# Designing a minibinder for tubulin-specific chaperone A

Target, tubulin-specific chaperone A from Pentapetalae: MATVRNLKIKTSTCKRIVKELHSYEIEVEREAAKTADMKAKGADPYDLKQQENVLAESRMMVPDCHKRLESALSDLKGTLVELEESGEKEGSEIDEARSIIAEVEELFQSSDV

Starting minibinder: SKEREIIILIREILRLIELDYEGSEELQELVEEIRELLRSGASYQIIYRELAELVARVGDVPGDDAFEEVKEQFEELRDVLRRMQ

All structures here are computed, and every effect on binding is a prediction drawn from those models, not a measurement.

## D65N

What happens when D65, in a binder loop, becomes asparagine?

Result: A predicted gain over the starting design. D65 only grazes target S12 and R16, whereas N65 hydrogen-bonds to R16 through its backbone. Binder E69 also shifts, gaining contact with target T13 and R16 and leaving the like-charged E20, though it gives up a salt bridge to R68. Removing a charge may let this region settle more comfortably. The mutant becomes the incumbent, the design to beat.

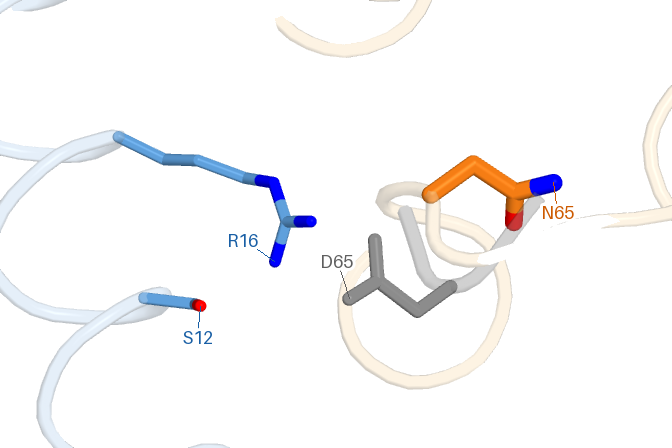
D65N beside target S12 and R16, with the old side chain gray, the new one orange and target residues blue. Dashes in these pictures mark polar contacts in a single prediction; the description keeps to bonds found in a majority of the models.

## L38H

How does histidine fare in place of L38 on binder helix 2?

Result: It brings a predicted gain and joins the incumbent. Leucine makes no lasting contact with the target, but histidine rests against target E57 and hydrogen-bonds to it. Binder I7 now reaches E57 too. A polar ring probably suits this carboxylate better than a hydrocarbon side chain does.

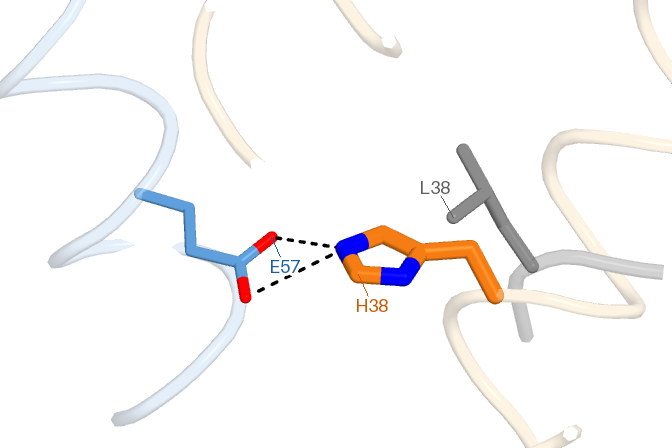
L38H with target E57.

## I7L + E12D + R15K + A66S

What follows from three conservative substitutions on binder helix 1 and a serine in a loop?

Result: Together they give a predicted loss. L7 and K15 keep their predecessors' contacts. The shorter D12 retains its salt bridge to target R68 but no longer lies against that residue, and it sits near acidic D64 as well as E20. S66 only brushes target R16, and binder N65 loses its bond there. Looser packing and added repulsion may contribute, but no single substitution can be blamed.

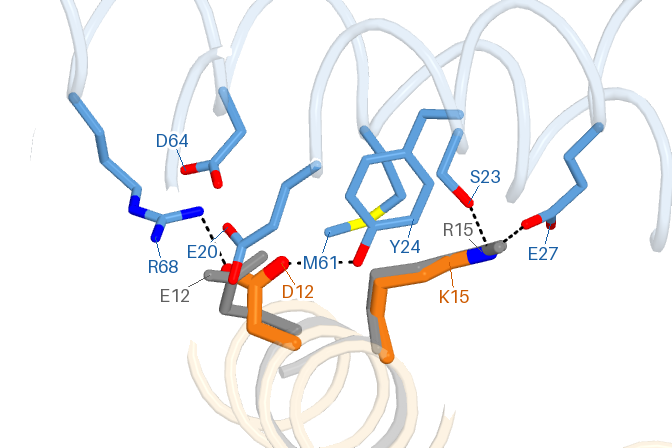
E12D and R15K among target E20, S23, Y24, E27, D64 and R68.

## R11Y

What does tyrosine do at position 11 of binder helix 1?

Result: The predicted loss is large. R11 forms salt bridges with target E27 and E57. Y11 still lies against E57 and M61, and hydrogen-bonds to E57 and, by its backbone, to Y24, but it cannot pair charges. Binder E12 also loses its hydrogen bond to Y24. With these neighbors, the ring apparently fails to make up for the lost bonds.

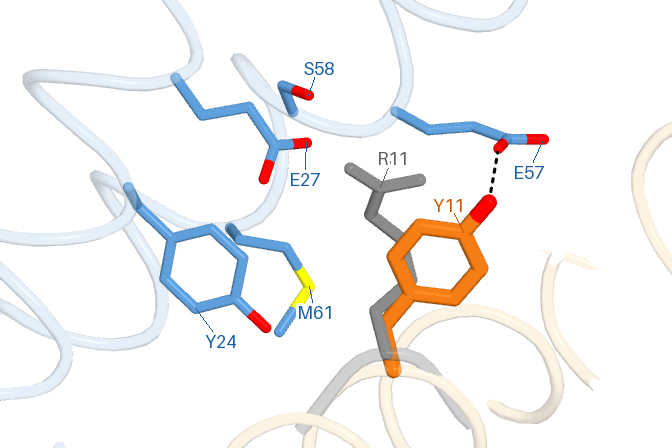
R11Y with target Y24, E27, E57 and M61.

## L81V

How does the design respond to valine at L81, on binder helix 4?

Result: With a large predicted loss, although neither residue holds a contact with the target. Elsewhere, binder I8, H38 and N65 lose contacts with target D64, E57 and R16, respectively. Valine is smaller and less suited to helices, so it may disturb the binder's own packing, but the contacts do not establish the cause.

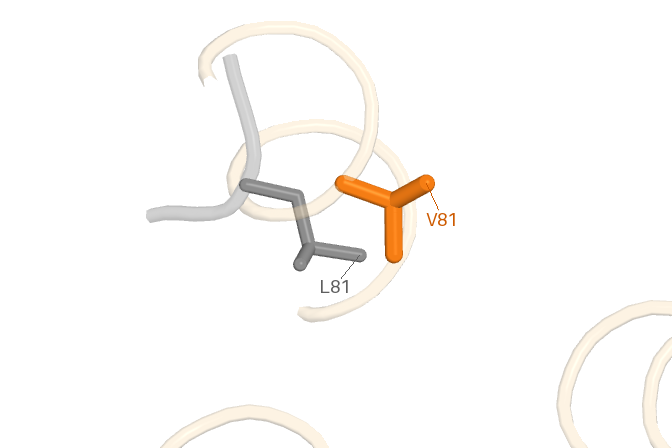
L81V, with no target residue close enough to draw.

## S40G

What is the effect of replacing S40 on binder helix 2 with glycine?

Result: Predicted binding is essentially unchanged, and the incumbent stays. Neither residue engages the target, and the interface keeps its contacts.

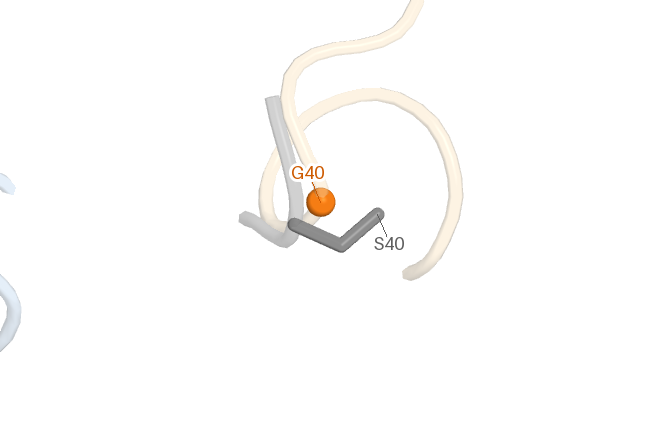
S40G, with no target residue near enough to show.

## A66Y

What happens when the binder's loop residue A66 becomes tyrosine?

Result: This mutant shows a predicted loss. Tyrosine lies against target R16 just as alanine does. Binder R39 gains a backbone hydrogen bond to target Q50, but binder N65 and L19 lose theirs to target R16 and K19, and binder E12 fits less closely against R68. The bulky ring may displace its neighbors without adding a partner of its own.

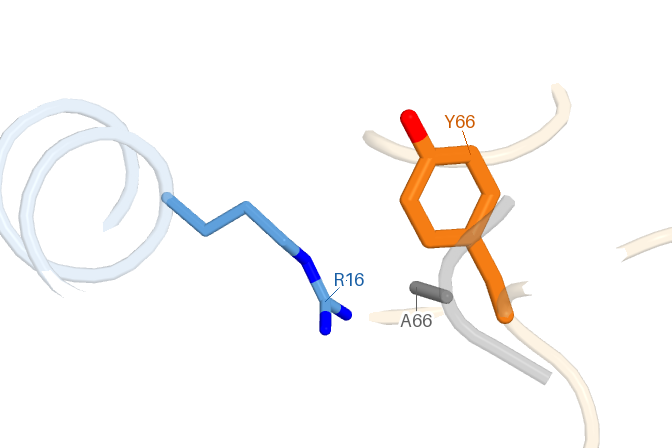
A66Y with target R16.

## E12R

What comes of reversing the charge at position 12 of binder helix 1?

Result: No clear predicted gain or loss, so the incumbent keeps E12. Glutamate forms a salt bridge with target R68 and a hydrogen bond with Y24, but sits near acidic E20. Arginine pairs with D64 instead, while lying against the like-charged R68. This mixed patch offers either charge both attraction and repulsion, which may explain the even trade.

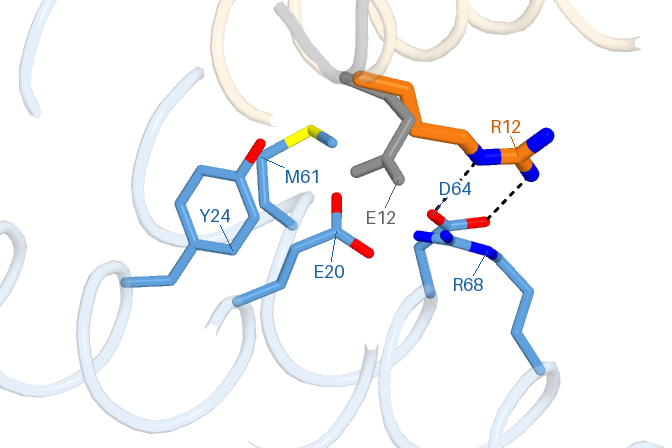
E12R among target E20, Y24, D64 and R68.

## I8Y

How does tyrosine compare with I8 on binder helix 1?

Result: It causes a large predicted loss. Both side chains lie against target M61 and D64, but in the mutant binder E12 loses close packing with R68 and binder N65 loses its bond to R16. Isoleucine may fit a tight space beside the methionine that a larger, more polar ring cannot.

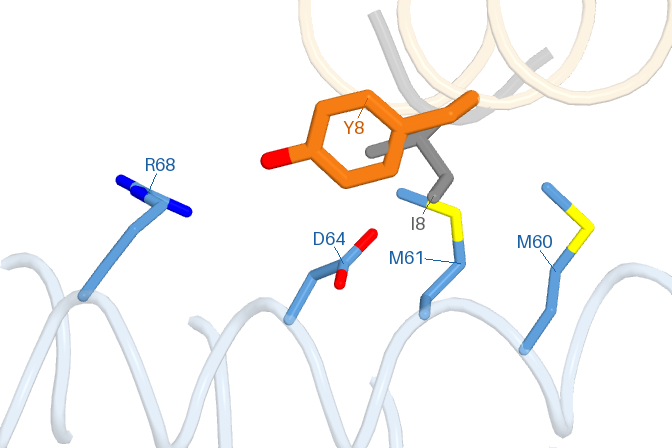
I8Y with target M60, M61, D64 and R68.

## R4Q + E12R + L51S + E69A

What do these substitutions, spread over binder helices 1, 3 and 4, do together?

Result: A large predicted loss follows. Q4 keeps the contact with target M60, R12 again pairs with D64, and A69 touches R16 without the former salt bridge. Binder H38 loses its hold on target E57, which pairs with binder R35 instead. Position 51 does not contact the target, though serine there could weaken the binder's core. E12R is neutral alone, and the other substitutions cannot be separated.

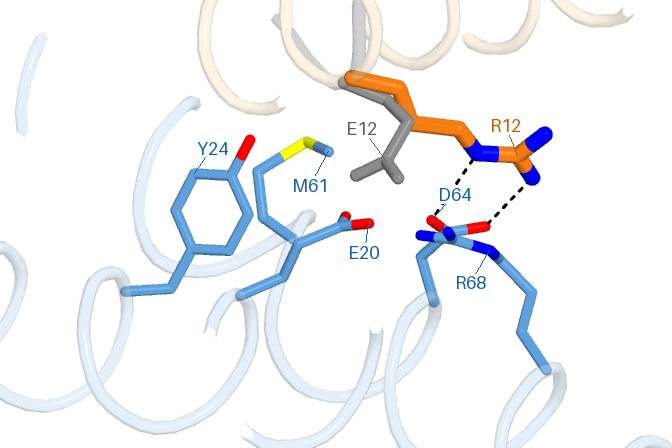
E12R in this combined mutant, with target E20, Y24, D64 and R68.

## Q73D

What does aspartate do in place of Q73 on binder helix 4?

Result: The prediction hardly moves, and the incumbent stands. Glutamine only skims target R68, and the shorter aspartate makes no stable contact despite its complementary charge. Binder N65 loses its bond to target R16 here too, so that bond's absence need not mean a loss.

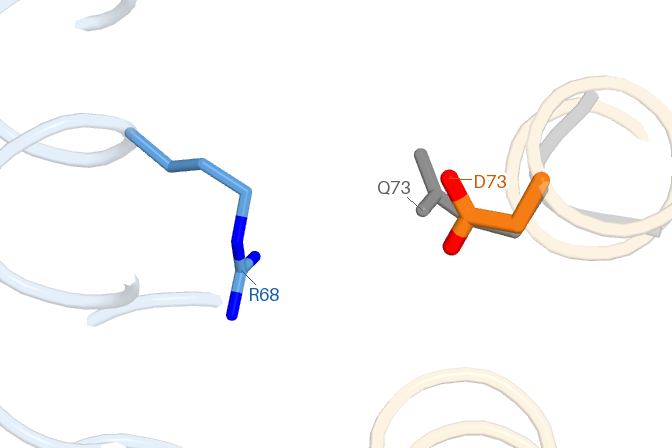
Q73D with target R68.

## R11Y + E12R + E69A + Q73Y

How do these two substitutions on binder helix 1 fare alongside two on helix 4?

Result: They deliver a predicted gain, and all four enter the incumbent. Y11 gives up arginine's salt bridges but now lies against target Y24 as well as E57 and M61, with hydrogen bonds to Y24 and E57. R12 pairs with target D64. A69 drops the salt bridge to R16, while Y73 reaches R68 with a hydrogen bond.

Alone, R11Y gives a large predicted loss and E12R is neutral, so context matters. Perhaps R12 restores the positive charge removed at position 11 while Y73 steadies target R68. Q73Y and E69A are never tested singly, so the credit belongs to the combination.

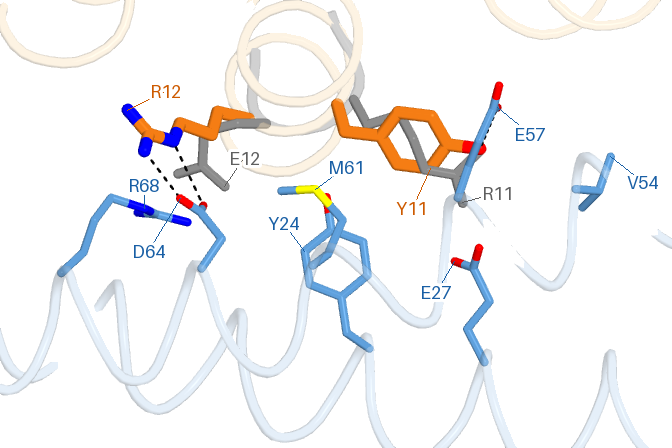
R11Y and R12 from E12R with target Y24, E27, E57, M61, D64 and R68.

## R15N

What happens when R15 on binder helix 1 becomes asparagine?

Result: The outcome is a predicted loss. Arginine lies along target Y24 and forms a salt bridge with E27. Asparagine keeps the Y24 contact and hydrogen-bonds to S23, but it is short and uncharged. The missing bridge is the likely cost, especially as position 11 no longer pairs with E27.

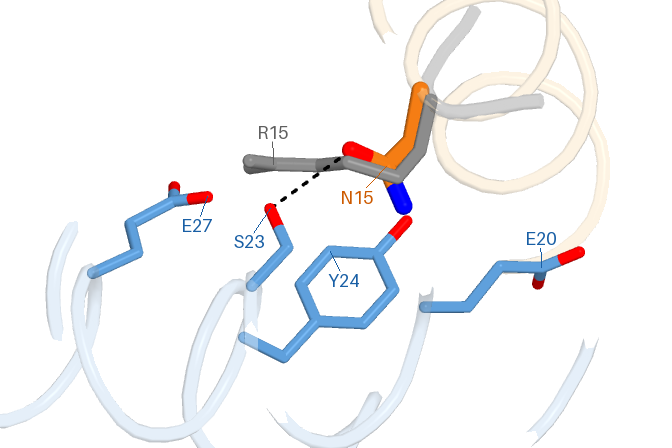
R15N with target E20, S23, Y24 and E27.

## E22P

How does proline fare at E22, in a binder loop?

Result: It is neutral in the prediction and is not carried forward. Glutamate has only a glancing contact with target K19, and proline has no persistent one, so little seems to be at stake.

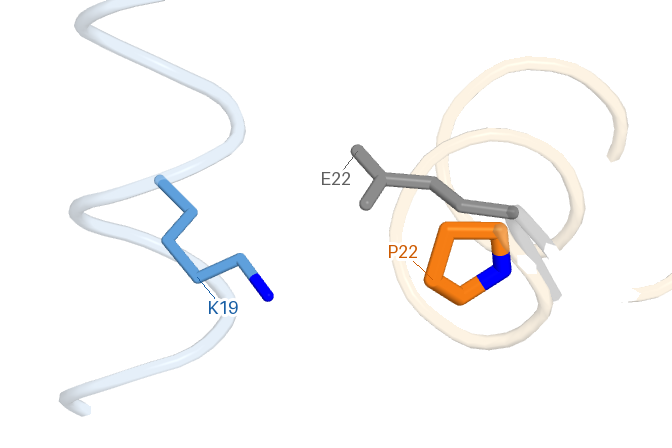
E22P with target K19.

## R15Q

What does glutamine do at position 15 of binder helix 1?

Result: Relative to the incumbent's arginine, it gives a predicted loss. Q15 touches target E20 and Y24 and hydrogen-bonds to S23, but the salt bridge to E27 is gone. Both neutral amides fall short, which suggests that charge matters here.

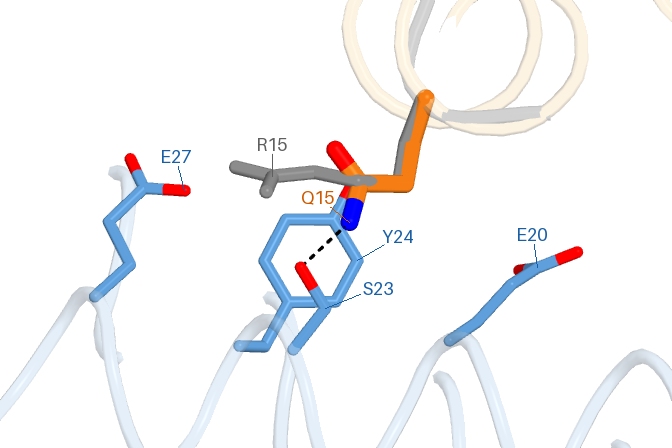
R15Q with target E20, S23, Y24 and E27.

## S24N

What follows when the binder's loop residue S24 becomes asparagine?

Result: Predicted binding stays level, and serine is retained. Neither small polar side chain has a regular partner on the target.

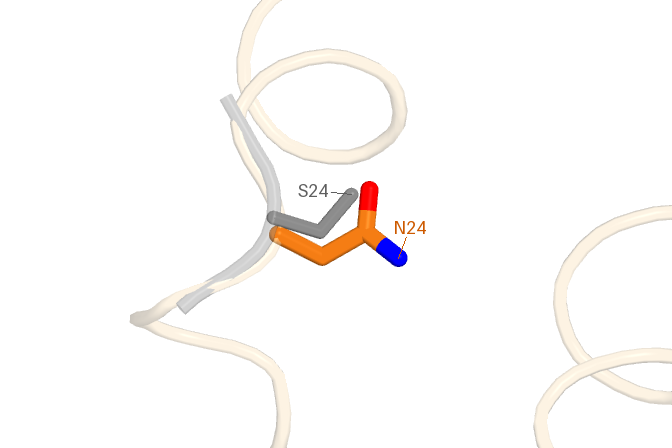
S24N, with no target residue within drawing range.

## R4K

How does lysine compare with R4 on binder helix 1?

Result: The two are about even in the prediction, so arginine remains. Each rests against target M60, probably through the hydrocarbon stretch that both side chains offer.

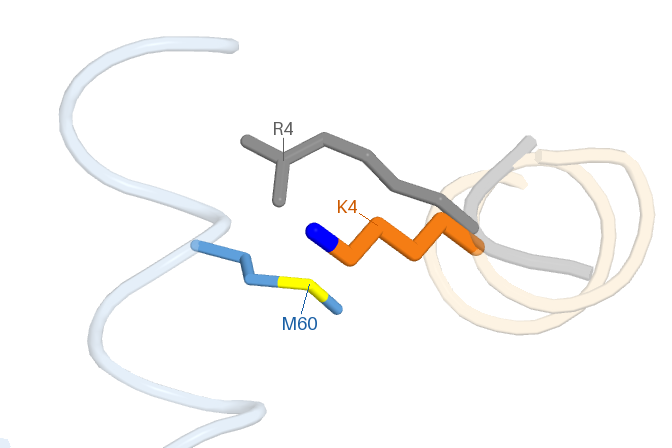
R4K with target M60.

## The final design

The best design carries R11Y + E12R + L38H + D65N + E69A + Q73Y. It shows a large predicted gain over the start, and its interface is modelled with confidence.

Final sequence: SKEREIIILIYRILRLIELDYEGSEELQELVEEIRELHRSGASYQIIYRELAELVARVGDVPGDNAFEAVKEYFEELRDVLRRMQ

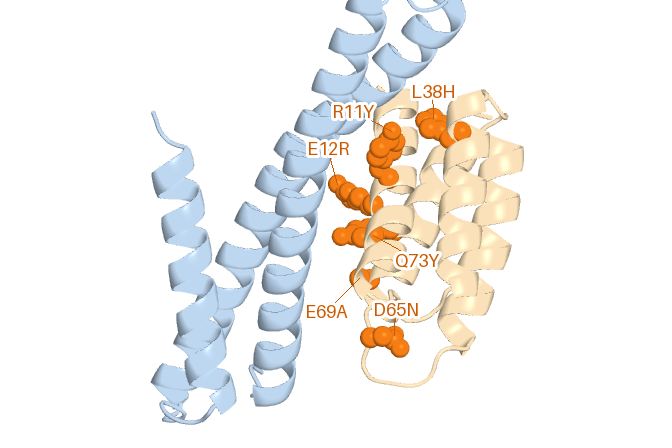
The whole final complex, with the target pale blue, the binder pale orange and the side chains that differ from the start as orange spheres.

## What this target wants

The predictions favor a binder whose helix 1 lays hydrocarbon against the target's methionines: arginine or lysine at 4 and isoleucine at 7 against M60, and isoleucine at 8 against M61. Around these, they favor a long, positive side chain at 15 for target E27 and histidine at 38 for target E57. Binder L19 adds contact with target K19 and E20, and binder R39 with Q50 and V54.

Tyrosine at 11, against target Y24, E57 and M61, is favored only in company with R12, A69 and Y73. In that set, R12 pairs with target D64 and Y73 hydrogen-bonds to R68. In the loop near target R16, the models prefer asparagine to aspartate at 65, although its hydrogen bond does not persist in the final design, and alanine at 66.

The predictions argue against tyrosine at 8 or 66, neutral amides at 15, R11Y on its own, and shrinking L81 to valine, even though that position makes no lasting contact with the target.